The target is an archaeal protein containing an ArsR-type helix-turn-helix (HTH) domain, and the sequence used here may be just one domain of it.

Target sequence: MNYFICMDYDMLAFVKDGKYRIKVLQYLRDNPRLSSEIASYLAIKPASTSRILRDLKDKGLVNSISENTRTVLYSLSDKGKKILEVLK

The site includes the target's strand residues N63, I65, S66, E67, T71, L73 and S75. Beside them lie D30, P32 and L34 in a loop, and S36, E37, D78 and K81 in helices. The binder is a nanobody, numbered sequentially along its chain rather than by an antibody scheme.

Starting design: QVQLVESGGGVVQAGGSLRLSCAASGSLSNIKFYAWYRQAPGNVRRLVAAIGARNGGANYEDSVRGRFTISRDNAENTVSLQMNSLKPEDTAIYYCNVIEQRPGTGLSPYSWGQGTQVTVSS

Here is the predicted structure of the unmutated complex.
Amino acid sequence: MNYFICMDYDMLAFVKDGKYRIKVLQYLRDNPRLSSEIASYLAIKPASTSRILRDLKDKGLVNSISENTRTVLYSLSDKGKKILEVLK
Amino acid sequence: QVQLVESGGGVVQAGGSLRLSCAASGSLSNIKFYAWYRQAPGNVRRLVAAIGARNGGANYEDSVRGRFTISRDNAENTVSLQMNSLKPEDTAIYYCNVIEQRPGTGLSPYSWGQGTQVTVSS
Repeated sequence: MNYFICMDYDMLAFVKDGKYRIKVLQYLRDNPRLSSEIASYLAIKPASTSRILRDLKDKGLVNSISENTRTVLYSLSDKGKKILEVLK
Repeated sequence: QVQLVESGGGVVQAGGSLRLSCAASGSLSNIKFYAWYRQAPGNVRRLVAAIGARNGGANYEDSVRGRFTISRDNAENTVSLQMNSLKPEDTAIYYCNVIEQRPGTGLSPYSWGQGTQVTVSS
């Protein structure tokens, strides 16, 4: 069975349903980004950015490490990379 | 300004190990993360591992998780990358750098070093 096809239906719907979800994943494709950098890139409020990132992390599409509550570094997970390959 | 010098690269057979080291000097107080990157031929430079400058929390690219360990030595201001179970796809130039929070950016290309070549033969 194609592992990719079987897993992707619910995840693809999730990624496509959010206004910014695909854009965030694409922004993380080549580089890690700070949460503040992502907020600036999307031109939206920090609270909205935090909600988007929490949802992506809960689905395992991004990883994070924090230095403190305001300084959080995000990177694309392996699952997130695979989803972007499908959406190309 | 921050100065970074990488060392420890070399040629090793698949399954082998190497330990990379990065000596950091200069104005280190604003650094939030230390990080190792790598650049394989024909590809962009990509994050391999990052470690928090104060809390020591670490994260890894999925392809190296469980095989590579990033660590800091506060006494010598060095960051190390222990690389075990090396594979041919780990062949790349490895760079260390720092991440500091500045308005509108999370990446700091302060003083990219020459890097250190890692070559894994099959």

All structures and binding effects described here are computed, and none has been measured. Each mutant is made from the best design so far, called the current lead, and is compared with it.

## Mutant 1: N59T

Q: What does N59T, in the binder's CDR2, do to the starting design?

A: Predicted binding is essentially unchanged. N59 rests against the target's I65, and threonine, another small polar residue, does the same. The starting design remains the current lead.

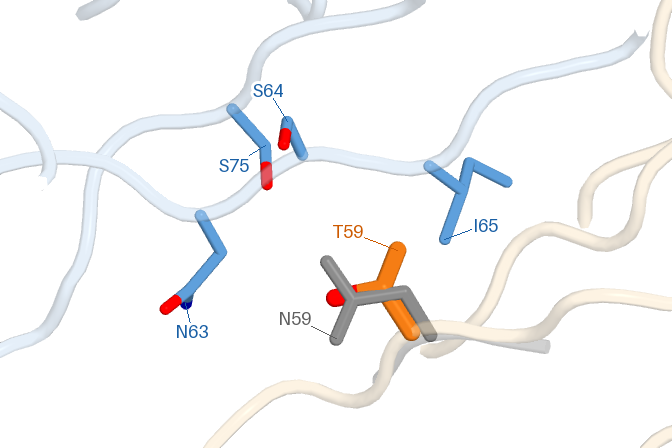
N59T near the target's N63, S64, I65 and S75, with the old side chain in gray, the new one in orange and target residues in blue. Dashes in these pictures mark polar contacts in a single prediction; the description keeps to bonds found in a majority of the models.

## Mutant 2: Q101R

Q: How does the binder fare with Q101R in CDR3?

A: It is predicted to bind worse. Q101 lies against the target's L34 and hydrogen-bonds to S36, whereas the mutant cannot be placed reliably on the target. A longer, charged side chain may not fit where the neutral amide does. Q101 stays.

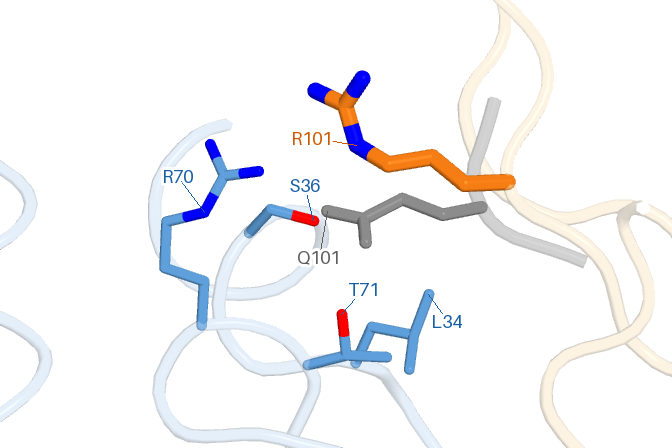
Q101R laid onto the current lead's pose, with the target's L34, S36, R70 and T71.

## Mutant 3: A53K

Q: What follows from A53K in CDR2?

A: Computed binding goes up. A53 has no consistent contact with the target, while K53 hydrogen-bonds to the target's E67 through its own backbone. No salt bridge appears, so the lysine may help by shifting the loop or by adding positive charge near an acidic residue. This mutant becomes the current lead.

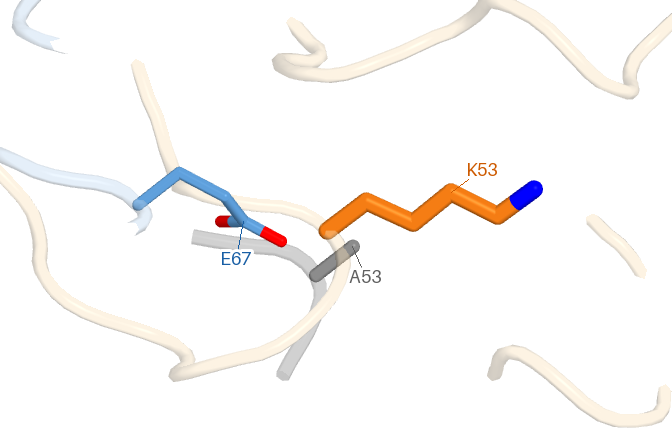
A53K beside the target's E67.

## Mutant 4: G52R

Q: One position earlier in CDR2, what is the effect of G52R?

A: The mutant is predicted to bind far more weakly. G52 only grazes the target's I65 and E67, and with arginine there is no dependable model of the complex. Glycine may be what lets the loop lie so close to the target's strand, so the light contact need not mean spare room. The mutation is dropped.

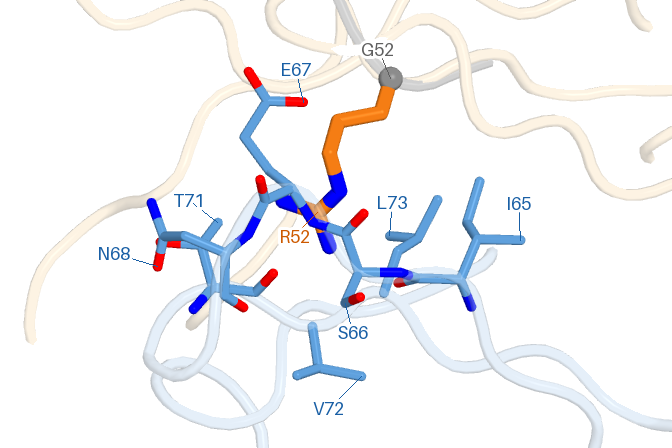
G52R laid onto the current lead's pose, with target residues including I65, E67, T71 and L73.

## Mutant 5: I99R

Q: What happens with I99R in CDR3?

A: Predicted binding is reduced. I99 sits against the target's L34 and L73. Arginine gives up that packing for a salt bridge with E37 and a hydrogen bond to the backbone of P32. Elsewhere, the binder's Y37 loses contact with P32, and the backbone of its R54 no longer bonds to E67.

The new polar contacts apparently do not repay these losses, which suggests that the two target leucines favor a hydrophobic partner. I99 is kept.

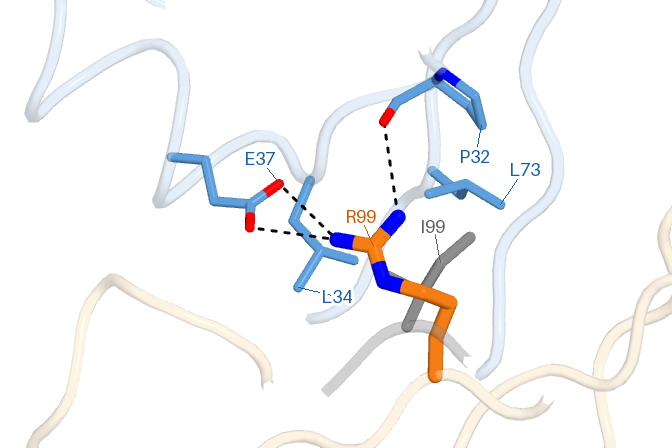
I99R with the target's P32, L34, E37 and L73.

## Mutant 6: G57A

Q: How does G57A in CDR2 compare with the current lead?

A: It is predicted to bind better. G57 brushes the target's I65, and alanine brushes both I65 and S66, while the binder's F33 loses its packing on S66. These small shifts do not explain the gain well, though the added methyl group might steady the loop. The current lead now carries A53K and G57A.

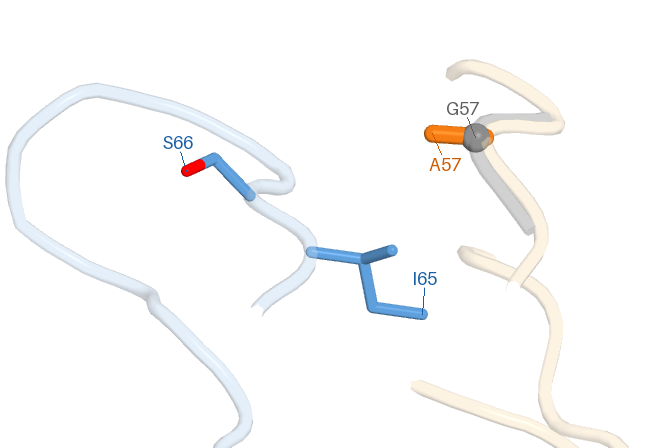
G57A next to the target's I65 and S66.

## Mutant 7: F33M

Q: In CDR1, what does F33M do?

A: Computed binding goes down sharply. F33 nestles among the target's L34, I65, E67, T71 and L73, and the methionine mutant finds no convincing position on the target. Methionine is also hydrophobic, but its flexible chain probably cannot stand in for a broad, rigid ring. F33 stays.

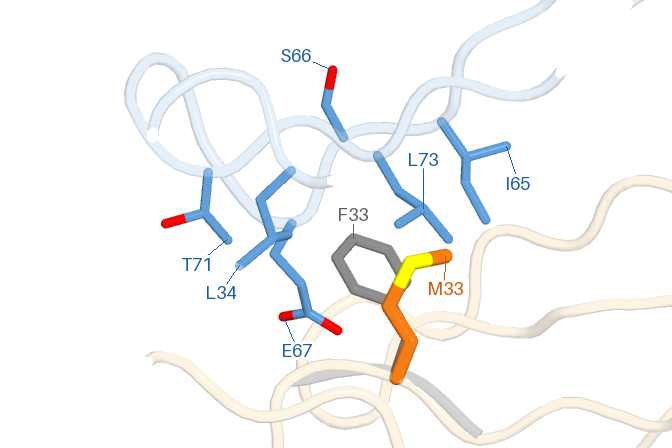
F33M laid onto the current lead's pose, with the target's L34, I65, S66, E67, T71 and L73.

## Mutant 8: E100N

Q: What comes of E100N in CDR3?

A: This mutant is predicted to bind more weakly. Glutamate and asparagine both make only glancing contact with the target's L34. The binder's R54, over in CDR2, loses its hydrogen bond to the backbone of E67, so the effect may be indirect. The current lead keeps E100.

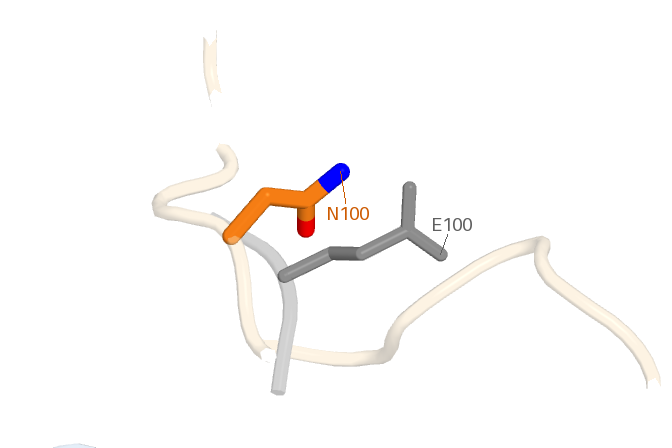
E100N, with no target residue near enough to be drawn.

## Mutant 9: G52N

Q: How does the current lead respond to G52N in CDR2?

A: Predicted binding is greatly reduced. The light touch of G52 on the target's I65 and E67 gives way to a complex that cannot be modelled with confidence. Asparagine is neutral and much smaller than arginine, so the trouble at this position probably goes beyond charge or length. G52 is retained.

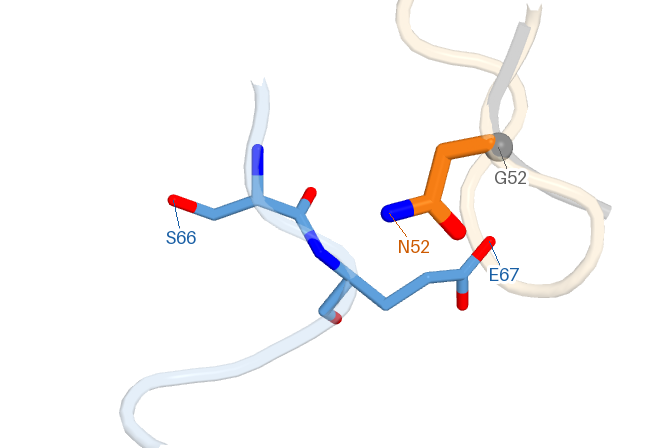
G52N laid onto the current lead's pose, with the target's S66 and E67.

## Mutant 10: E100H

Q: What is the result of E100H in CDR3?

A: The binder is predicted to bind worse. Histidine skims the target's L34 just as glutamate does, and the contacts do not account for the drop. Both replacements of E100 remove a negative charge, which might matter to the binder's own loop shape or charge balance. The mutation is not carried forward.

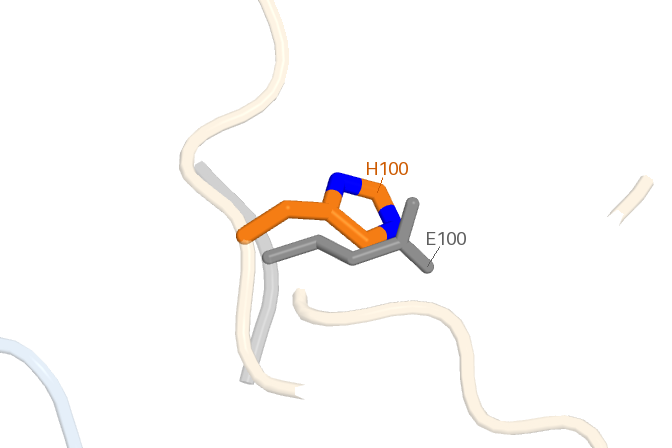
E100H, with no target residue within drawing distance.

## Mutant 11: F33Y

Q: What effect does F33Y have in CDR1?

A: Computed binding goes down by a wide margin. Tyrosine keeps the ring that lies against the target's L34, I65, E67, T71 and L73, yet no trustworthy pose emerges. Its added hydroxyl may lack room or a hydrogen-bond partner in this snug, largely nonpolar patch. The current lead is unchanged.

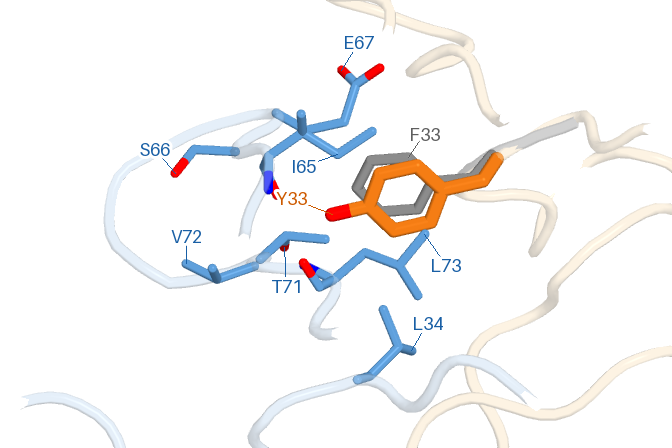
F33Y laid onto the current lead's pose, with target residues including L34, I65, T71, V72 and L73.

## Mutant 12: F33E

Q: And F33E, at the same CDR1 position?

A: It is predicted to bind much worse. The packing of F33 is replaced by no well-defined arrangement on the target. Glutamate would bring a negative charge among the target's hydrophobic L34, I65 and L73 and close to its acidic E67, both of which are likely to be costly. F33 remains.

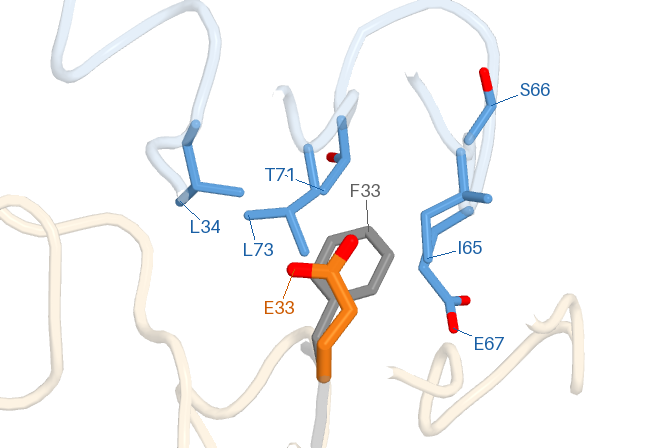
F33E laid onto the current lead's pose, with the target's L34, I65, S66, E67, T71 and L73.

## Mutant 13: G52F

Q: What does G52F do in CDR2?

A: The mutant is predicted to bind far more weakly. A ring might seem a good partner for the target's I65, which G52 scarcely reaches, but the placement of the binder becomes uncertain. Charged, polar and aromatic replacements now share this result, pointing to a lack of space or a backbone shape that needs glycine. G52 stays.

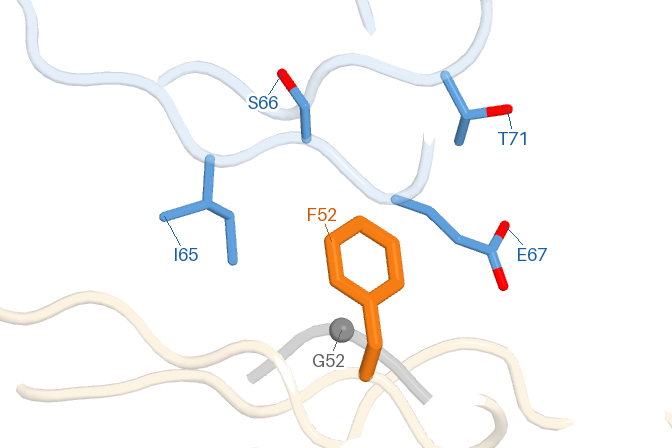
G52F with the target's I65, S66, E67 and T71.

## Mutant 14: F33L

Q: How does F33L in CDR1 turn out?

A: Predicted binding is strongly reduced. The mutant has no reliable pose to compare with the packing of F33. Leucine is nonpolar but shorter and not flat, and it probably cannot span the target's surface from L34 to I65 and T71. The mutation is set aside.

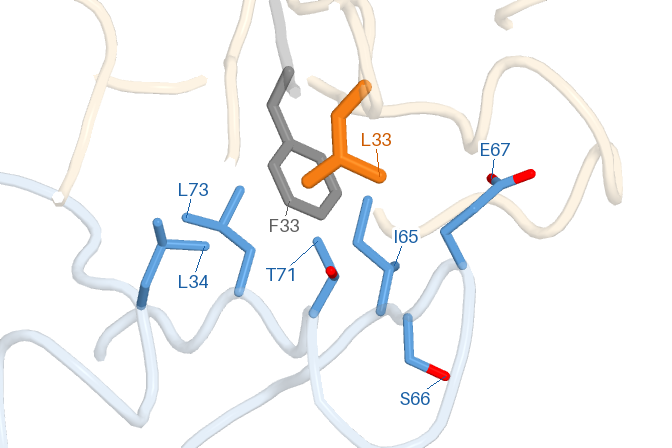
F33L with the target's L34, I65, S66, E67, T71 and L73.

## Mutant 15: N55S

Q: What happens with N55S in CDR2?

A: The mutant is predicted to bind more tightly. N55 hydrogen-bonds to the backbone of the target's S66 and leans on E67. Serine keeps these contacts and adds hydrogen bonds to E67 from both its backbone and its hydroxyl. Elsewhere in the binder, F33 regains S66, A57 settles against I65, and N59 hydrogen-bonds to S75.

The shorter side chain plausibly lets the loop sit closer to the target's strand. N55S joins A53K and G57A in the current lead.

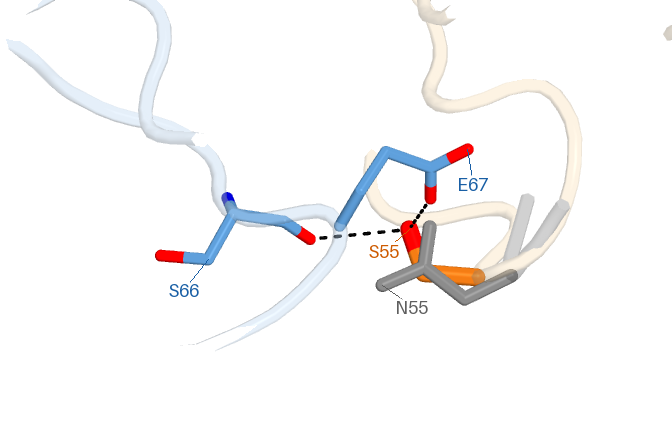
N55S beside the target's S66 and E67.

## Mutant 16: F33I

Q: What does F33I in CDR1 do to the current lead?

A: Computed binding goes down steeply. F33 contacts the target's L34, I65, S66, E67, T71 and L73, but isoleucine reaches only L73. The binder's R54 loses its bond to the E67 backbone, A57 comes away from I65, and N59 trades S75 for the backbone of S64. Like charges also meet, with the binder's R46 near the target's K81 and its E61 near D78.

The smaller, branched side chain seems unable to hold the interface in place, so F33 is kept.

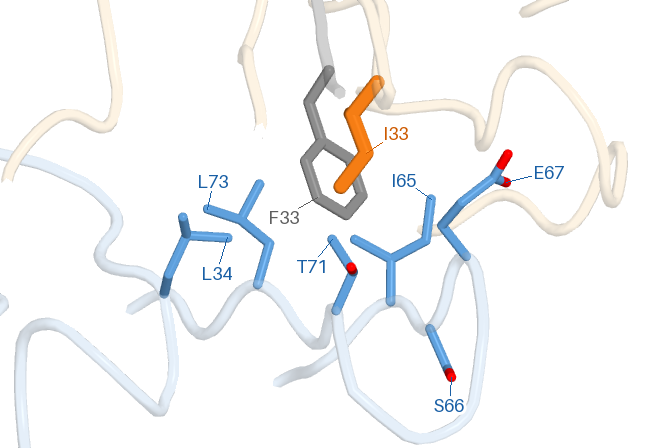
F33I with the target's L34, I65, S66, E67, T71 and L73.

## What this target wants

The best design overall carries A53K, N55S and G57A, all in CDR2. It is predicted to bind far better than the starting design, and its modelled interface is moderately confident.

Final design: QVQLVESGGGVVQAGGSLRLSCAASGSLSNIKFYAWYRQAPGNVRRLVAAIGKRSGAANYEDSVRGRFTISRDNAENTVSLQMNSLKPEDTAIYYCNVIEQRPGTGLSPYSWGQGTQVTVSS

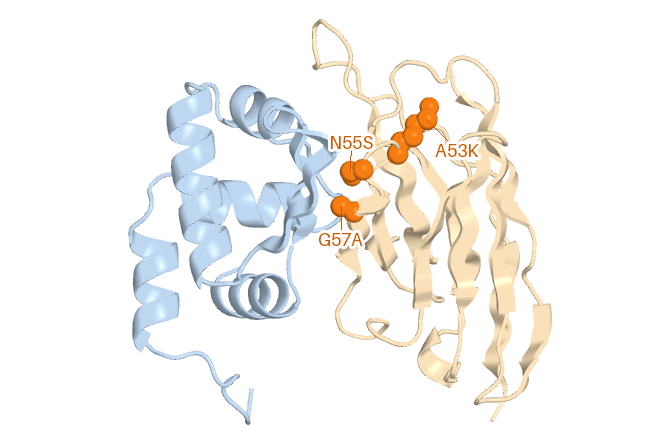
The whole final complex, with the target in pale blue, the binder in pale orange and the side chains that differ from the start as orange spheres.

The predictions favor a hydrophobic center, with the binder's F33 on the patch formed by the target's L34, I65, T71 and L73, and I99 beside it on L34 and L73. Position 33 appears to need phenylalanine's particular shape, since other hydrophobic residues and even tyrosine fall far short.

Along the target's strand, they favor a close-fitting CDR2. That means glycine at 52, lysine at 53, a small hydrogen-bonding serine at 55 and alanine at 57 against I65. K53, R54 and S55 all hydrogen-bond to the target's E67, partly through their backbones. N59 bonds to S75 in the final design, although threonine does about as well there in the starting one.

At the edges, the predictions favor keeping E100, for unclear reasons, and the neutral Q101, which ends up against the target's L34 and bonded to T71. The binder's framework adds Y37 and L47 on P32 and a salt bridge from R46 to D30, while its D62 remains near the like-charged D78. None of these framework positions is tested.

The changes to avoid, by these predictions, are replacing F33, adding bulk at 52, and putting arginine at 99 or 101, even where it offers a new salt bridge.